Antibody Fv variants against an HTH cro/C1-type domain-containing protein

Target, an HTH cro/C1-type domain-containing protein from Pseudomonadota: MTSRNLRLFGLHLAWLRKQRGWSQETLSLESGLSRSYLSGIESGKRNLALANICRLAETLAVPTPEMLDFSRHDASQLQVEQSRAPFGNRQRAAIEATVRHMAELTEPELNLVAAVARALAGKGSFRPSLTHATNAAPDAVGDNKD

Starting binder, with heavy (HC) and light (LC) chains each numbered sequentially: VH: QVQLQESGPGLVKPSETLSLTCTVSGFSVSDYNFHWVRQAPGKGLEWLGVIDGDGFTLYNTPFTSRLTISVDTSKNQFSLKLSSVTAADTAVYYCARQSGPEIDHWGQGTLVTVSS VL: EIVLTQSPDFQSVTPKEKVTITCRASQSVLKYLHWYQQKPDQSPKLLIKHTSELASGIPSRFSGSGSGTDFTLTINSLEAEDAATYYCQQALPLPFTFGQGTKLEIK

Predicted starting complex, target first:
């Protein structure tokens, strides 16, 4: 497996696990694989044997071919390159709706959307409810170092 | 002792937002997955959604536009907001902990009535 | 979405008798079928997990069996405190779904 395929598989395994409401600990107990091994797979740092892919398929009640259908996590490069965690259904739906609307925009309007997206992603300072709420959960703002 | 306790207003006006909090004791919210389930008077159980320790959420299809589940690890709490409520949202609301594949603990439930 | 159908919807039973409640899933849920007891004005309580494993503190008169799509909850020698509504629930994929419930009353 290439490094990209290991990352895609890791995202896919996490997604399948989360579709059952399972933690990594639960998957570890149900599959008999160690938690550190599963964590390495989900983060894309560990290759795995076919026997373990099949064991995970049986544990998750997933047809074996579906374990390798990780392209469904994303035709978009955004999820692969930026995040190791899968998007929830609300966040995914919002991204998809946003993309659909962008297909209706002119080039100057797309440039404006791109500028806004860069500003929101780059600083976190535009997130006043999280920042102004003063309940600074360490990760609520994302990157504090603009 | 593992305990979950729902709290929030028992009466909500139509079109407003229903807001509930589940306070957890005996364990950390970051260690388990948490569900919201409701039960209309005289009816069965309806699954609303789940949040895990990573903040990953899934919502039942009818609620994907109106439901938000969030967690506050510093307060050992998680919460539900359901916007644009109608009389059909009148129910007892339960928070529940998932340990392994099963839900093993339920809160006491809180009745929320949607009425003018 | 996996639909669970319980039978019967309602049963009135004499104490000490054996009660059987069935749950049929619209597709296989393997062993991930759980049973809950809900007494009037109370929250659900886990009785049986993974088809046949008794939850902590549950009397041995309760048992579960089945696999795949067909599951059974059995109460041997019914007691008065067992008057309740019983729900099966599948926990294989989300959304979790519940059977419609079986209400047991004591004659």

All structures and binding effects here are predicted by computation, not measured.

1. Problem: Assume HC p.Phe56Tyr + p.Pro101Ile enter the starting design, our reference. HC Phe56 rests against target Lys18, Pro86, Phe87 and Gly88, and HC Pro101 against target Trp22, Thr26 and Glu30. Is binding predicted to drop? Solution: Yes, sharply, so the reference stands. No reliable bound structure emerges, leaving the cause open.

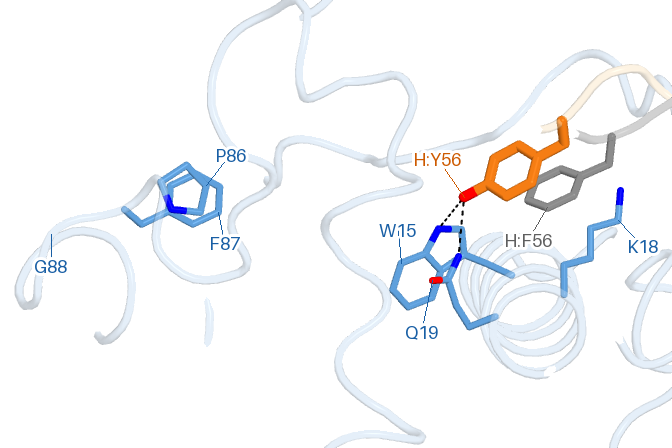
HC p.Phe56Tyr near target Lys18 and Phe87, with the old side chain gray, the new one orange and target residues blue. Here and below, any dashes link polar atoms that lie close in one sampled model; the text counts only contacts that most of the models share.

2. Problem: HC Asp52 forms a salt bridge with target Lys18, and LC Leu30 touches target Ala61. Tell me if HC p.Asp52Phe + LC p.Leu30Arg compromises binding. Solution: It doesn't; predicted binding strengthens, and this becomes the reference. HC Phe52 lies against target Lys18 and Gly21. LC Arg30 still touches target Ala61 and bonds to both the carboxylate and backbone of Glu58. These gains probably outweigh the lost bridge and the HC contacts with target Gly88 and Asn89 that disappear as the binder shifts.

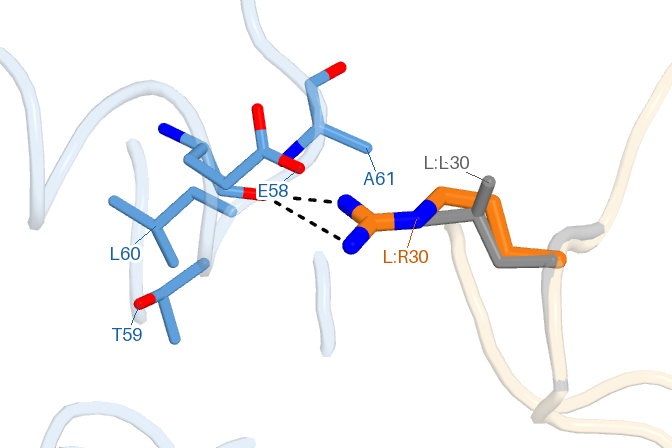
LC p.Leu30Arg near target Glu58 and Ala61, overlaid in the new pose.

3. Problem: HC Phe56 now leans on target Lys18. LC Leu94 covers target Gln19, Arg20 and Gly21, pairing backbones with Gln19. Would the binder bind better or worse after HC p.Phe56Gly + LC p.Leu94Asp? Solution: Far worse, by prediction, and the reference stays. The complex cannot be modelled reliably, perhaps because two large nonpolar side chains go at once.

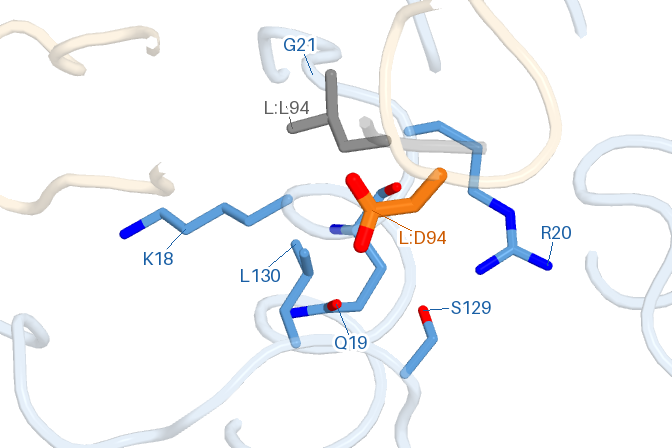
LC p.Leu94Asp near target Gln19, Arg20 and Gly21, overlaid in the reference pose.

4. Problem: Assume HC p.Phe56Pro + p.Ser99Met are introduced, where the phenylalanine contacts target Lys18 and the serine grazes target Thr26. Is binding predicted to drop? Solution: Yes, steeply, so neither is kept. Proline may distort its loop, but there is no dependable structure to confirm this.

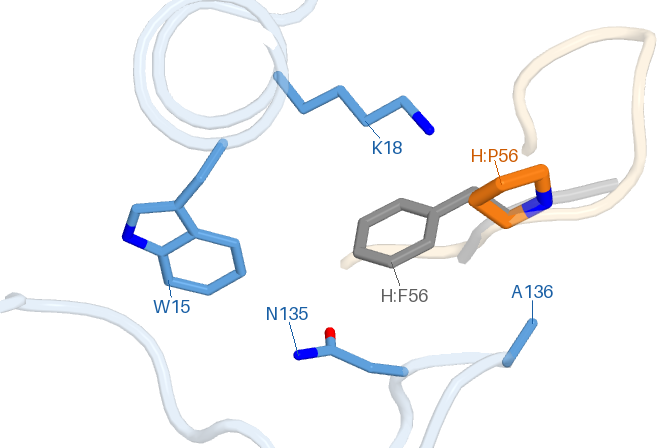
HC p.Phe56Pro near target Trp15 and Lys18, overlaid in the reference pose.

5. Problem: HC Phe52 lies against target Lys18 and Gly21, while HC Leu58 brushes target Lys18 and Gln19. Tell me if HC p.Phe52Asp + p.Leu58Ala compromises binding. Solution: Yes, predicted binding is badly compromised, and the reference holds. The new contacts are uncertain, though thinner nonpolar cover around the lysine is a plausible cause.

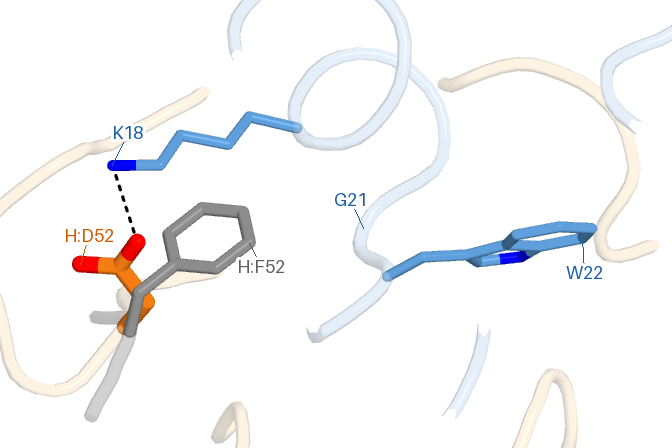
HC p.Phe52Asp near target Lys18, Gly21 and Trp22.

6. Problem: HC Asn33 hydrogen-bonds to the backbone of target Gly21, which HC Phe52 touches along with target Lys18. Would binding be better or worse after HC p.Asn33Phe + p.Phe52Asp? Solution: Much worse in the prediction, so we keep the reference. No trustworthy pose results. Phenylalanine cannot supply that side-chain hydrogen bond, which may compound the loss of the ring at HC 52.

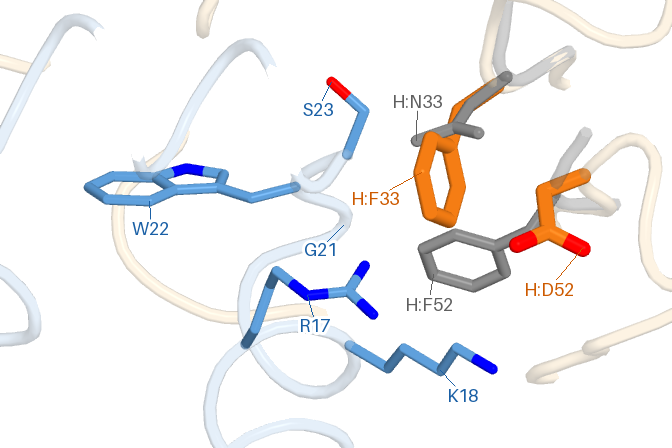
HC p.Asn33Phe + p.Phe52Asp near target Lys18 and Gly21, overlaid in the reference pose.

7. Problem: Assume we make HC p.Phe56Asp + LC p.Leu92Phe, where the old residues touch target Lys18 and Ala61, respectively. Is binding predicted to drop? Solution: No, it's predicted to rise, and both replacements join the reference. In a shifted pose, HC Asp56 keeps contact with target Lys18 and adds a salt bridge, while LC Phe92 spans target Arg20, Trp22, Leu60 and Ala61. Charge pairing and broader nonpolar contact may both help; this trial cannot separate them.

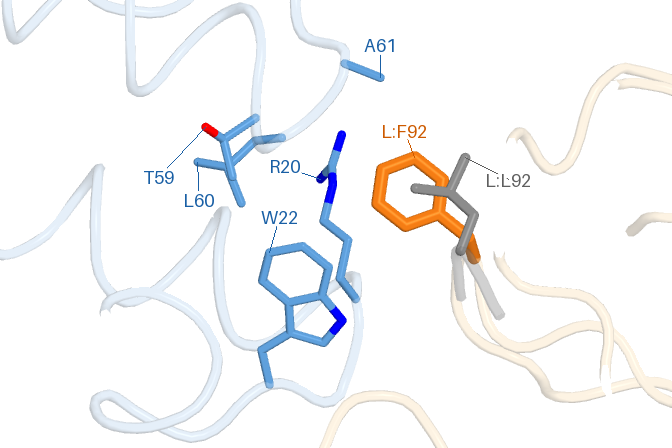
LC p.Leu92Phe near target Arg20, Trp22, Leu60 and Ala61.

8. Problem: LC Ala91 skims target Arg20 and Trp22, and LC Phe92 covers those two plus target Leu60 and Ala61. Tell me if LC p.Ala91Leu + p.Phe92Trp compromises binding. Solution: Yes, it is predicted to weaken, and the reference is unchanged. Both positions keep their partners, but the binder moves: LC Phe96 gains packing against target Arg20, while LC Leu94 leaves target Arg20 and Gly21. The extra bulk may unseat this loop.

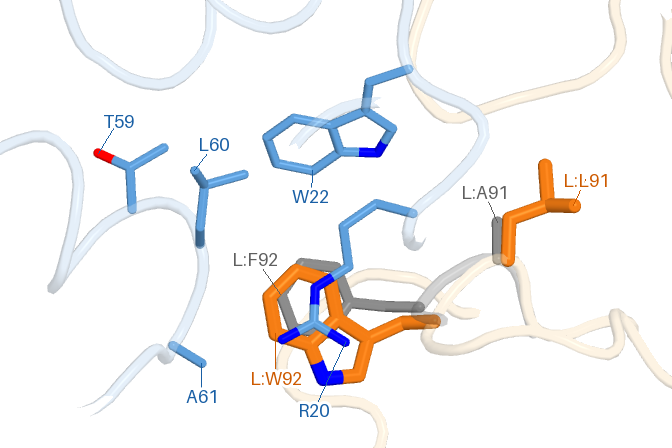
LC p.Ala91Leu + p.Phe92Trp near target Arg20 and Trp22, overlaid in the new pose.

9. Problem: HC Ser99 grazes target Thr26, and LC Lys31 forms a salt bridge with target Glu30. Would the binder do better or worse after HC p.Ser99Tyr + LC p.Lys31Arg? Solution: Worse, as computed, so neither carries forward. The arginine keeps the bridge, the tyrosine finds no lasting partner, and LC Leu94 stops packing against target Gln19 as the pose changes. The larger side chains seem to disturb the fit without adding to it.

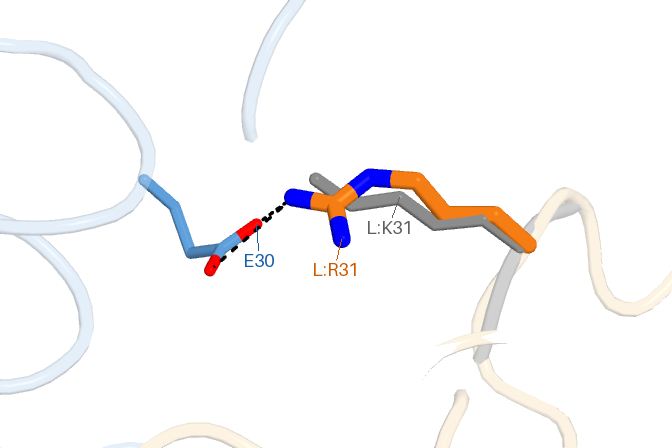
LC p.Lys31Arg near target Glu30, overlaid in the new pose.

10. Problem: Assume LC p.Leu94Ala + p.Phe96Ser are introduced. The leucine covers target Gln19, Arg20 and Gly21, and the phenylalanine just reaches Arg20. Is binding predicted to drop? Solution: Yes, greatly, and the reference remains. LC Ala94 retains only the backbone hydrogen bond to target Gln19, LC Ser96 has no stable contact, and HC Leu58 leaves target Lys18. New HC contacts with target Ser23 and Thr26 apparently cannot repay the lost packing.

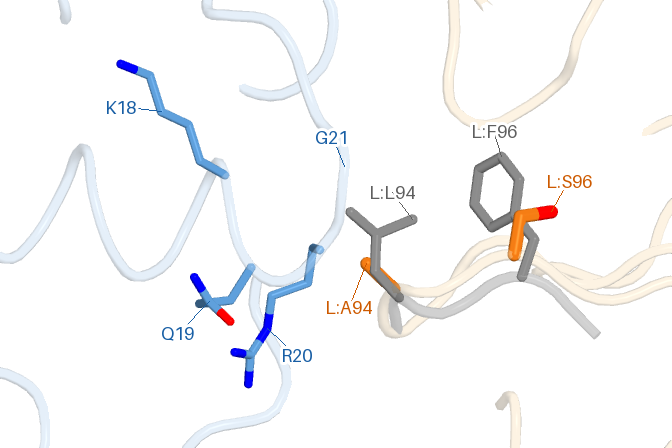
LC p.Leu94Ala + p.Phe96Ser near target Gln19, Arg20 and Gly21.

11. Problem: HC Phe52 meets target Lys18 and Gly21. LC Tyr32 lies against target Trp22 and Glu30, hydrogen-bonding to the latter. Tell me if HC p.Phe52Gly + LC p.Tyr32Leu compromises binding. Solution: Yes, severely in the prediction, so the reference stands. No credible complex forms, possibly because two aromatic surfaces and a hydroxyl vanish together.

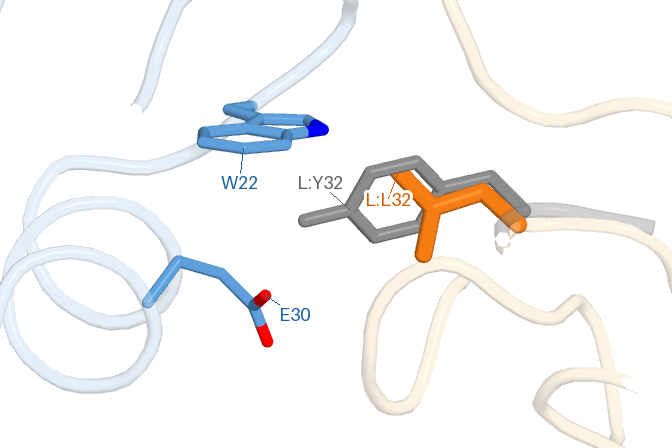
LC p.Tyr32Leu near target Trp22 and Glu30, overlaid in the reference pose.

12. Problem: Take the same rings, HC Phe52 on target Lys18 and Gly21, and LC Tyr32 on target Trp22 and Glu30. Would binding be better or worse after HC p.Phe52Asn + LC p.Tyr32Thr? Solution: Far worse is the prediction, and both are set aside. The pose is again unresolved; small polar groups probably lack the rings' reach and surface.

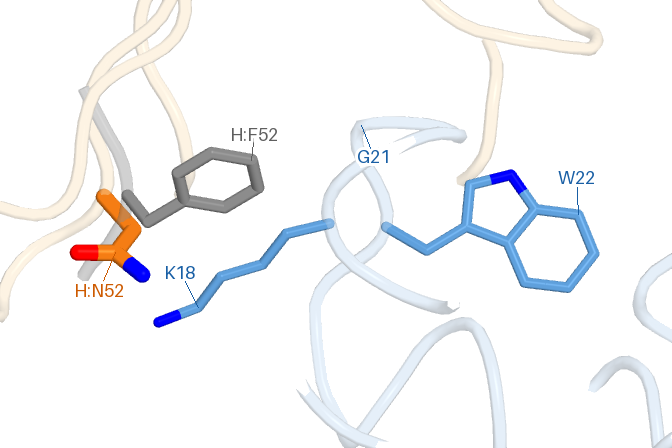
HC p.Phe52Asn near target Lys18 and Gly21, overlaid in the reference pose.

13. Problem: Assume we introduce HC p.Gly100His + p.Pro101Thr. The glycine brushes target Thr26, while the proline contacts target Trp22, Thr26 and Glu30. Is binding predicted to drop? Solution: No, it's predicted to rise, making this the reference. HC His100 lies along target Thr26, Leu29 and Glu30, hydrogen-bonding to Glu30 and, through its own backbone, to Thr26. HC Thr101 keeps only target Trp22. The pair seems to engage this helix more fully, adding polar bonds to packing.

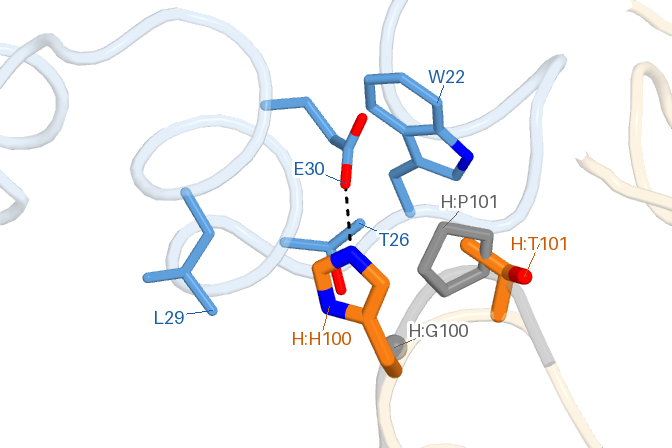
HC p.Gly100His + p.Pro101Thr near target Trp22, Thr26, Leu29 and Glu30.

14. Problem: HC Asp54 forms a salt bridge with target Lys18, and LC Pro93 rests on target Arg20. Tell me if HC p.Asp54Ile + LC p.Pro93Glu compromises binding. Solution: Yes, modelled binding falls, and the reference stays. The glutamate bridges to target Arg20, but the isoleucine holds nothing. As the binder shifts, LC Phe92 gains a backbone bond to target Arg20 yet leaves Trp22, and LC Arg30 loses a bond to the backbone of target Thr59. The losses presumably outweigh the gains.

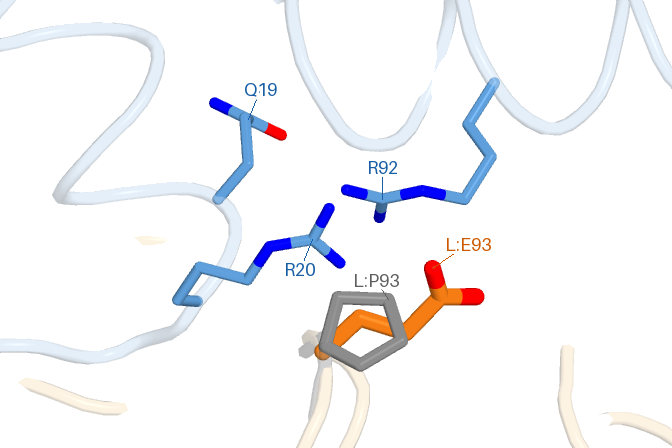
LC p.Pro93Glu near target Gln19 and Arg20, overlaid in the new pose.

15. Problem: HC Asp54 and Asp56 both form salt bridges with target Lys18. Would the binder bind better or worse after HC p.Asp54Pro + p.Asp56Trp? Solution: Much worse, by prediction, so the reference holds. In an altered pose, the tryptophan touches the lysine while the proline has no consistent partner. Packing alone seems a poor substitute for two complementary charges.

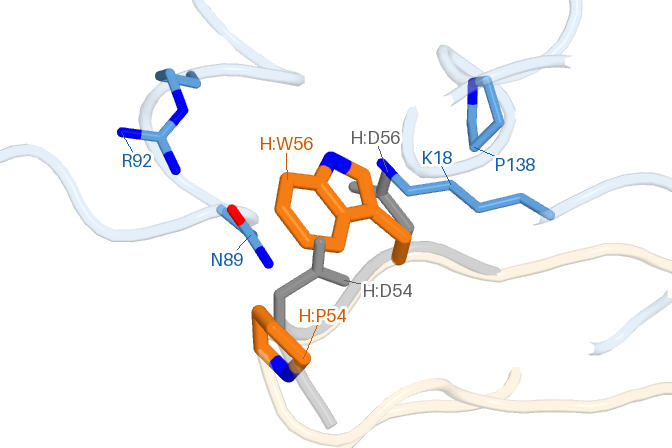
HC p.Asp54Pro + p.Asp56Trp near target Lys18, overlaid in the new pose.

16. Problem: Assume HC p.Asn33Phe + p.Phe52Asp are made in the present reference, where HC Asn33 bonds to the backbone of target Gly21 and HC Phe52 covers target Lys18 and Gly21. Is binding predicted to drop? Solution: Yes, heavily, as in trial 6, and neither is kept. HC Phe33 touches target Gly21, Trp22 and Ser23, and HC Asp52 bridges to target Lys18. However, the binder moves, HC Asp56 and Leu58 stop packing against that lysine, and LC Pro93 leaves target Arg20. Another acid apparently cannot offset the missing hydrogen bond and packing.

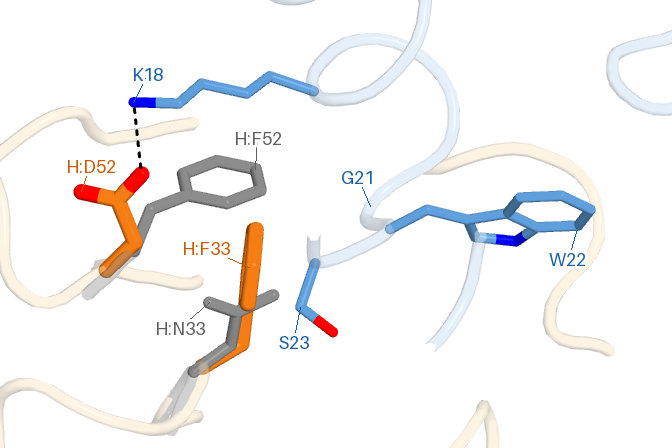
HC p.Asn33Phe + p.Phe52Asp near target Lys18, Gly21 and Ser23, overlaid in the new pose.

17. Problem: HC Asn33 hydrogen-bonds to target Gly21, and HC Asp54 pairs with target Lys18. Tell me if HC p.Asn33Ser + p.Asp54Asn compromises binding. Solution: Yes, it is expected to weaken, leaving the reference in place. The serine makes no regular contact, and the new asparagine only grazes the lysine. Length at the first position and charge at the second may both matter.

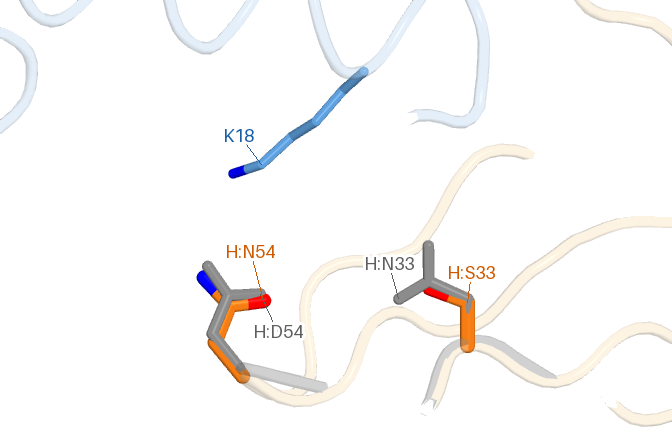
HC p.Asn33Ser + p.Asp54Asn near target Lys18, overlaid in the new pose.

The best design of the series carries HC p.Asp52Phe + p.Phe56Asp + p.Gly100His + p.Pro101Thr and LC p.Leu30Arg + p.Leu92Phe, and is predicted to bind far better than the start, with a confidently modelled interface: VH: QVQLQESGPGLVKPSETLSLTCTVSGFSVSDYNFHWVRQAPGKGLEWLGVIFGDGDTLYNTPFTSRLTISVDTSKNQFSLKLSSVTAADTAVYYCARQSHTEIDHWGQGTLVTVSS VL: EIVLTQSPDFQSVTPKEKVTITCRASQSVRKYLHWYQQKPDQSPKLLIKHTSELASGIPSRFSGSGSGTDFTLTINSLEAEDAATYYCQQAFPLPFTFGQGTKLEIK

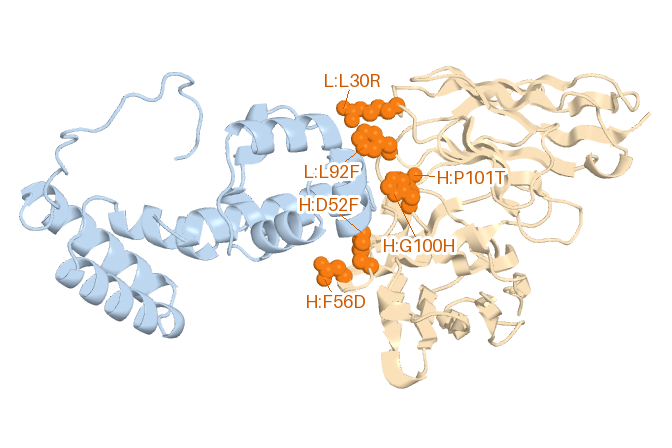
The whole final complex, with the target pale blue, the binder pale orange and side chains that differ from the start as orange spheres.

What does this target want? Replacements come in pairs, so each position's share is an inference. Around target Lys18, the predictions favor acids at HC 54 and 56 with nonpolar cover from HC Phe52 and Leu58. At target Gly21, they favor amides that bond to its backbone, HC Asn33 and the unvaried Gln98. LC Phe92 and Leu94 supply broad packing across target Gln19 to Trp22, and LC Arg30 donates hydrogen bonds to the backbone of target Glu58 and Thr59. Target Glu30 is met by hydrogen-bonding rings, HC His100 and LC Tyr32, and a positive charge at LC 31.

The predictions disfavor pairs that remove the ring at HC 52 or LC 32, the amide at HC 33, the acid at HC 54 or the leucine at LC 94. They also disfavor added bulk that reaches no new partner, as with LC Leu91 and Trp92 together.